The target is the histone chaperone ASF1 from Salvia, possibly one domain of it: MSAVNLKDVTVLSNPAPFVDPFQFEISHECSTPLEDDLEWKLIYVGSAEDETYDQVLESVLVGPVNVGNYCFVFKADPPDPSKIQEEDIIGVTVLLLTCSYQGQEFIRVGYYVNNDYEDEQLKAEPPQKVLLDKVQRNILADKPRVTKFPLNFCPEKNEDEEQQPELVAEASKKGDELLPNQSSVECS

The starting binder is this minibinder: QEDKYFTERLIDLFEMFEDFLEDEKEDGDYDSEDAYILERLMKMFQKLLEKFKEKKQKRKYRR

In silico complex, binder last:
């Protein structure tokens, strides 16, 4: 049983200059009130082969969490290019949008991101030092990968003990409702 | 530990790649844009595989 269900993620202002902020419109449904906030993060993978180059671009807390449908715009600054190897700026990498509760990730939305010049001469003969203001970022927004991880939203570690048995087992089995096989970005 | 995290990253990226390929098959059409994106994805995976090989060789030389 998942207290939070992702309904849609729309990538706004895409493609965009590499140096521009990211904007996502996130729609989700809460079926159970939660005591703590949800944490949404955007992570830019600066180098696919080395996770020490991952940059958390933004993290926001969303709450209080009550039963209902919610929609908000998540905005994040672009990655810091000084922390990306020059050879890794142009090309395809990954953008991860995650949601966590009490420090445990239960939703991850992955996108490929292609960064390249628009100018044909720069594409054909790219300079050794990347001209960042000439780079366009294109998130492959039509092809997200949505991954759900089991999470028990109700454990309350407090001592209200007797009612907990009916909730304990089901949170770990909720992995099959959203599969990447759905072209289910229901934008607009 | 680090090797396990890297392997999980690699699996995640391959699964995203499989989803990308299935979508392209549904369209039934490859154009020059699809080929361009595919070439860039292959370069990314080539770098990943080279890094994986380096990590395995370094483990063999350590005591």
């Amino acid at each position: 049983m998942s207290a939070v269900n992702l309904k849609d993620v729309t990538v706004l202002s895409n493609p965009a200059p590499f140096v521009d902020p990211f904007q996502f419109e996130i729609s989700h449904e809460c079926s159970t009130p939660l005591e703590d906030d949800l944490e949404w993060k955007l992570i830019y993978v600066g180098s696919a082969e080395d996770e020490t180059y991952d940059q958390v671009l933004e993290s926001v807390l969303v709450g209080p969490v009550n039963v209902g449908n919610y929609c908000f715009v998540f905005k994040a600054d672009p990655p810091d290019p000084s922390k990306i190897q020059e050879e890794d700026i142009i090309g395809v990498t990954v953008l991860l949008l995650t949601c966590s509760y009490q420090g445990q990730e239960f939703i991850r939305v992955g996108y490929y991101v292609n960064n390249d010049y628009e100018d044909e001469q720069l594409k054909a003969e790219p300079p050794q030092k990347v001209l960042l203001d000439k780079v366009q970022r294109n998130i492959l927004a039509d092809k997200p990968r949505v991954t759900k991880f089991p999470l028990n939203f109700c454990p309350e570690k407090n001592e209200d003990e007797e009612q907990q048995p009916e909730l304990v087992a089901e949170a770990s089995k909720k992995g099959d409702e959203l599969l990447p096989n759905q072209s289910s970005v229901e934008c607009s | 530990q680090e090797d396990k995290y890297f392997t999980e990253r690699l699996i995640d990226l391959f699964e995203m790649f499989e989803d990308f390929l299935e979508d392209e098959k549904e369209d039934g059409d490859y154009d020059s844009e699809d080929a361009y994106i595919l070439e860039r994805l292959m370069k990314m995976f080539q770098k990943l595989l080279e890094k994986f090989k380096e990590k395995k060789q370094k483990r063999k030389y350590r005591r």

The site centres on target strands carrying V92, V94 and Y112, bordered by acidic residues such as E49, D54, D88 and D116 and by basic K143 and R145. The binder lays two helices across it. All structures and binding outcomes here are computed, and none is measured. Each mutant is compared with the parent sequence, the best design so far, and every swap is in the binder.

What happens when helix 1 takes F20Y and D23K together?

Result: Predicted binding is stronger, and both swaps enter the parent sequence. Y20 lies against target L140 and K143 as the phenylalanine did, and K23 still touches K143. Binder D27 gains a salt bridge to K143, though it also approaches the like-charged D142. The new bridge may help, but neither swap can be credited alone.

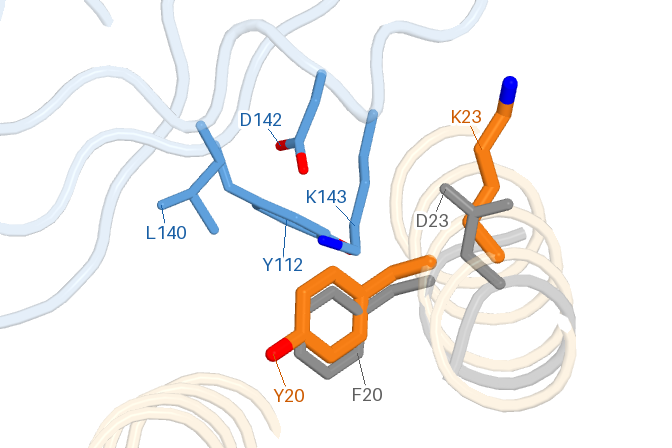
F20Y and D23K near target L140, D142 and K143, with old side chains gray, new ones orange and target residues blue. Here and below, any dashes link polar atoms that lie close in one sampled model; the description keeps to bonds found in a majority of the models.

How does M16F fare on the same helix?

Result: The swap is predicted to be tolerated, without clear gain, so the parent stays. The ring keeps methionine's contacts with target G110, Y111, Y112 and R145 but loses V94. Either hydrophobic side chain seems to fit.

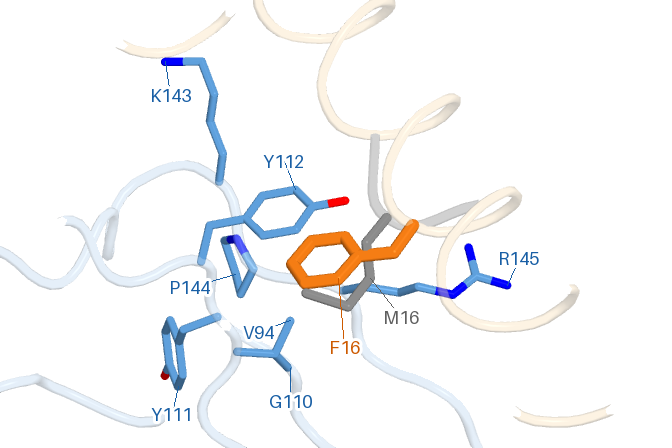
M16F with target V94, G110, Y111, Y112 and R145.

What does M44E do in helix 2?

Result: The predicted effect is strongly negative. M44 rests on target A48 and V92, and with glutamate the model finds no reliable placement for the binder. Burying a charge against these nonpolar residues is probably costly.

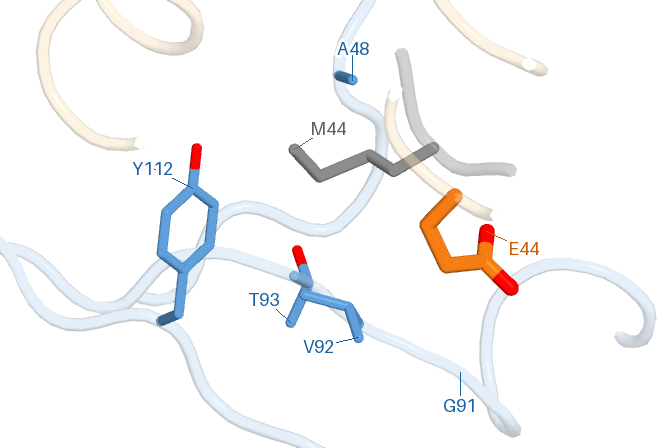
M44E beside target A48, V92 and Y112.

And Y36H, earlier in that helix?

Result: Predicted binding is essentially unchanged, and the swap is not kept. Histidine preserves tyrosine's hydrogen bond to target D116 while giving up the packing against it. That bond may be all this position needs.

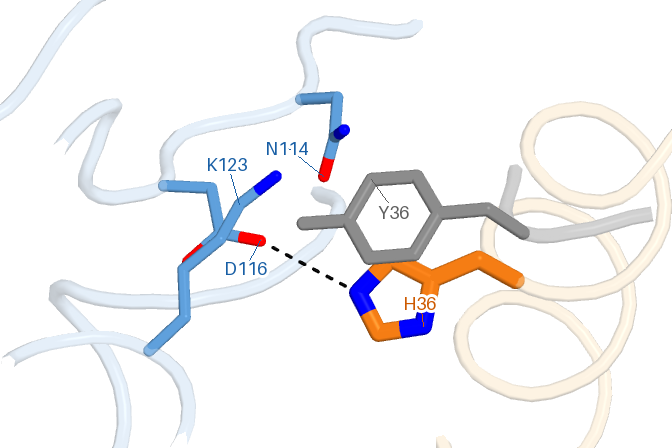
Y36H near target N114, D116 and K123.

Suppose M16F is paired with F17A?

Result: This mutant is far less likely to bind, by the model, and has no dependable pose. M16F was neutral alone, so suspicion falls on F17A. Binder F17's contact with target Y112 is a backbone hydrogen bond, which does not explain why the side chain would matter.

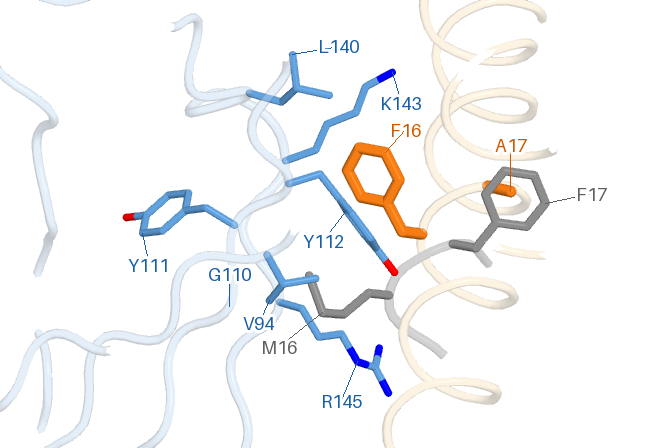
M16F and F17A with target V94, Y112, L140 and R145.

What about M16F with D19E and, on helix 2, K47R?

Result: The combination is predicted to be advantageous and becomes the parent. F16 trades target V94 for P144, and E19 keeps aspartate's salt bridge to R145. R47 keeps lysine's bridge to target D88 and exchanges packing on E49 for a hydrogen bond to the E87 backbone. Binder D12 shifts from a bridge with target R108 to a backbone hydrogen bond with R145. Longer charged side chains may reach their partners more comfortably, but their separate contributions are unknown.

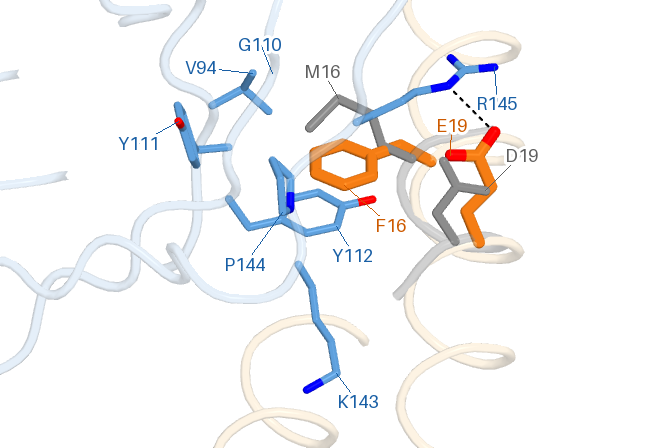
M16F and D19E near target Y112, P144 and R145.

How does helix 2 respond to L41V plus M44E?

Result: Predicted binding is much weaker. In the parent, L41 and M44 both cover target V92, and L41 also meets Y112. The mutant has no trustworthy pose. Since M44E was already damaging alone, this says little about valine.

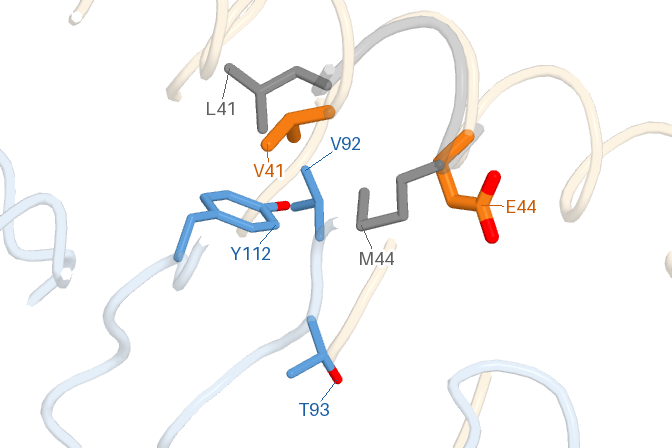
L41V and M44E facing target V92, T93 and Y112.

What does L41V do by itself?

Result: It is predicted to be severely damaging, and the model cannot place the binder with confidence. Valine is shorter than leucine and less suited to a helix, so it probably cannot fill the space against target V92 and Y112. Hydrophobic character alone appears insufficient here.

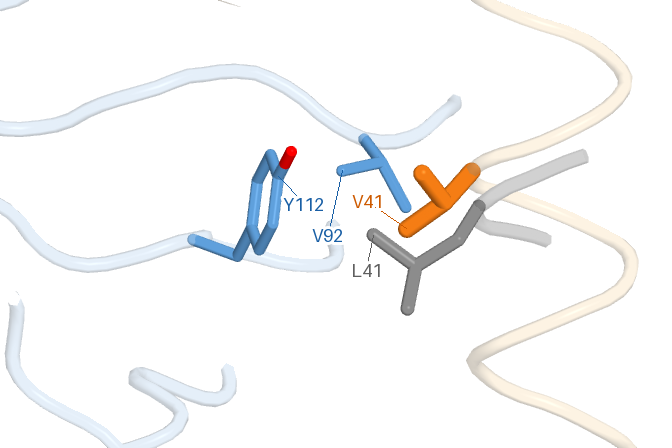
L41V next to target V92 and Y112.

What follows from F17A with D31S in the loop and R59M in helix 2?

Result: The predicted effect is sharply negative, leaving no credible pose. Binder D31 and R59 have no consistent contact with the target. F17A, shared with an earlier failing mutant, is the likeliest cause, though it is not isolated here.

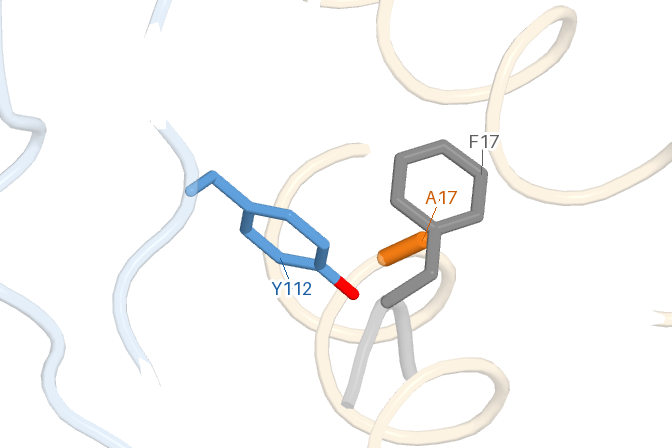
F17A beside target Y112.

How does E24M in helix 1 compare with the parent?

Result: The binder is more likely to bind, by the model, and M24 is carried forward. Glutamate formed a salt bridge with target K143, which methionine only grazes, and binder I37 loses its contact with target N114. These contacts do not explain the gain. An exposed salt bridge may simply be worth little.

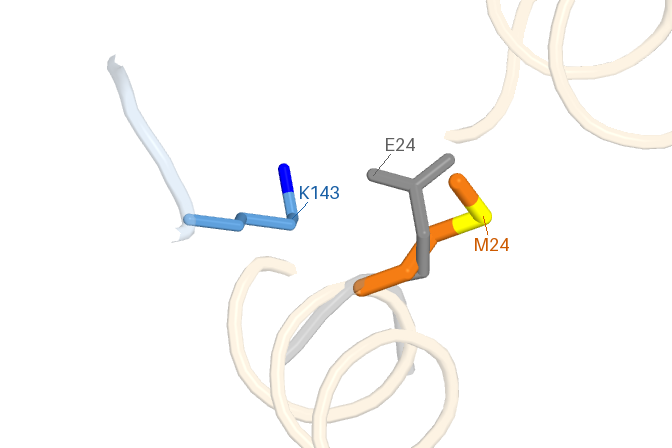
E24M near target K143.

What if Y20S, M44R and L48V arrive together?

Result: Predicted binding becomes far weaker, with no convincing pose. In the parent, Y20 lies on target Y112, L140 and K143, M44 on V92 and Y112, and L48 on target A48. Two of these side chains shrink and the other gains a charge. Lost nonpolar packing is a plausible cause, but the blame cannot be divided.

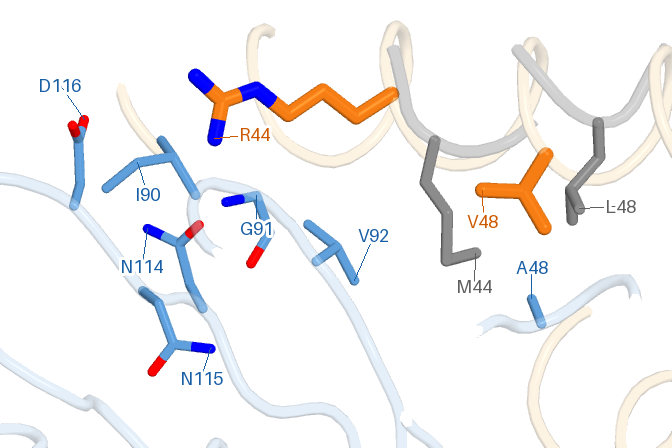
M44R and L48V with target A48, G91, V92 and N114.

What comes of R9F in helix 1 with F45L in helix 2?

Result: The pair is predicted to be very damaging. R9 bridged to target D54 and touched V45 and A48, whereas F9 meets A48 and V94 and cannot form the bridge. L45 loses phenylalanine's faint contact with target Y112, and binder F16 slides from target G110 and Y111 toward L140 and K143. The missing bridge may matter most, although F45L could also disturb the packing.

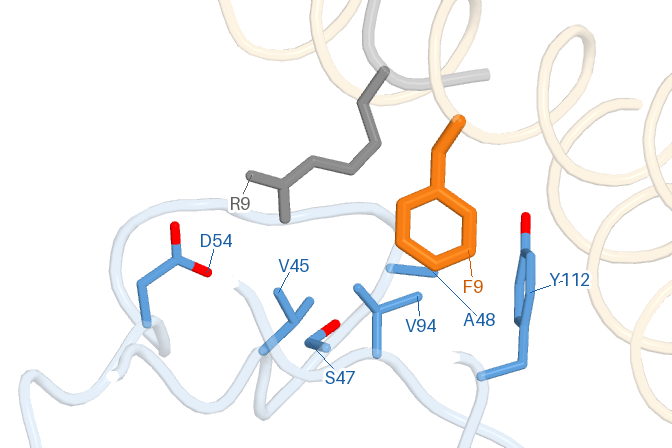
R9F among target V45, A48, D54 and V94.

And F6M in helix 1 with K51F in helix 2?

Result: The predicted effect is negative, so the parent stands. M6 touches target E49 as F6 did. Binder F51 also stays against E49 but forfeits lysine's salt bridges to target E49, E87 and D88. This acidic patch probably prefers a positive charge, though F6M may contribute to the decline.

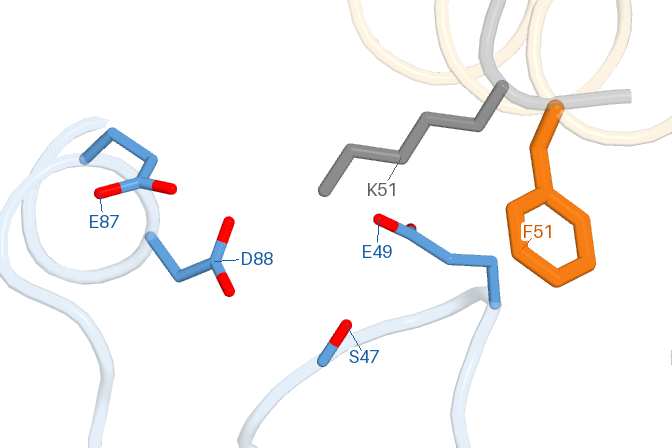
K51F near target S47, E49, E87 and D88.

How do Y20P, M24Q and R40S fare as a set?

Result: The mutant is much less likely to bind, by the model, and its pose is uncertain. Proline tends to break helices and removes the Y20 ring from target Y112, L140 and K143. Serine is too short to reproduce R40's salt bridge to target D116 and hydrogen bonds to N114 and the N115 backbone. Either change could suffice, while M24 had only brushed target K143.

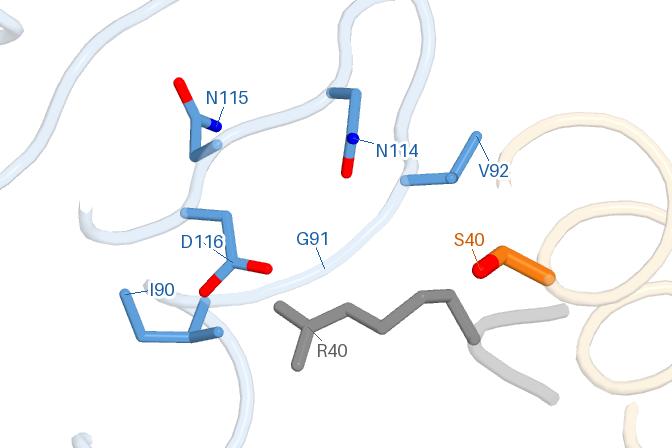
R40S with target N114, N115 and D116.

What does K23M do in helix 1?

Result: Predicted binding is stronger, and this becomes the parent. Methionine lies against target K143 as lysine did, perhaps keeping the packing without setting like charges side by side. Elsewhere, binder L13 gains contact with target V94 and binder K51 a hydrogen bond to target S47, while R9 leaves target V45.

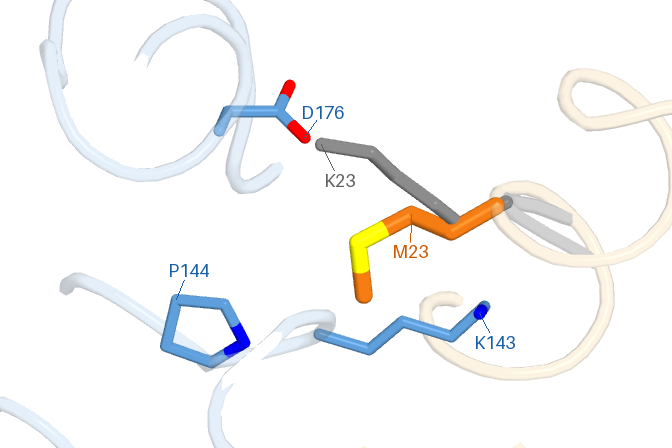
K23M near target K143, P144 and D176, with the old binder superimposed on the new pose.

What about F17A on its own?

Result: The predicted effect is heavily negative, again without a reliable pose. F17A alone is therefore enough to upset this design. Alanine could in principle keep the backbone hydrogen bond to target Y112, so the ring may instead support the binder's own fold.

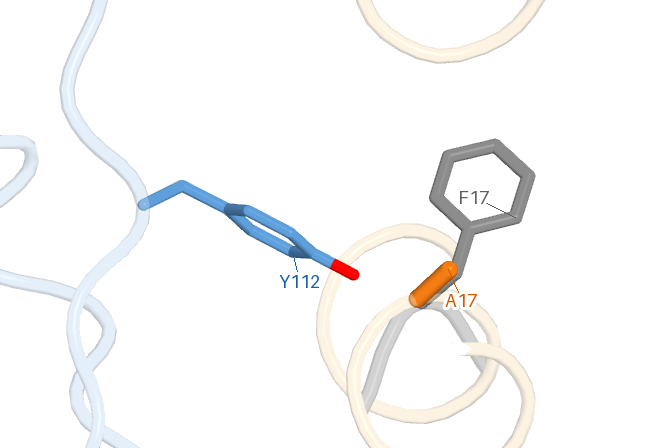
F17A alongside target Y112.

The best design carries M16F, D19E, F20Y, D23M, E24M and K47R relative to the start. It is predicted to bind far better, with a confidently modelled interface: QEDKYFTERLIDLFEFFEEYLEMMKEDGDYDSEDAYILERLMKMFQRLLEKFKEKKQKRKYRR

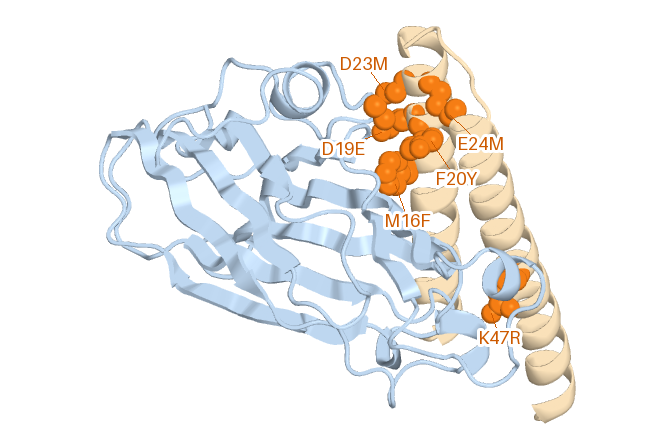
The whole final complex, with the target pale blue, the binder pale orange and side chains that differ from the start as orange spheres.

What, then, does this target want? The predictions favor a well-filled hydrophobic centre, with binder L41 and M44 over target V92, phenylalanine or methionine at 16 against Y112, and F17 retained. Beside target K143, they favor methionine at binder positions 23 and 24, next to an aromatic residue at 20.

Around that centre, the preferred design matches charge to charge. Binder R9 meets target D54, R40 meets D116, and R47 and K51 face the acidic patch around D88, while binder E15 and E19 pair with target R145. Tyrosine or histidine at 36 can supply the hydrogen bond to D116. Support for these charged positions comes from modelled contacts and combined swaps, so it is less direct.

The clearest things to avoid, by the model, are alanine at 17, valine at 41 and glutamate at 44. Mutants that remove the ring at 20 or the positive charge at 9, 40 or 51 also fare worse, though always alongside other swaps.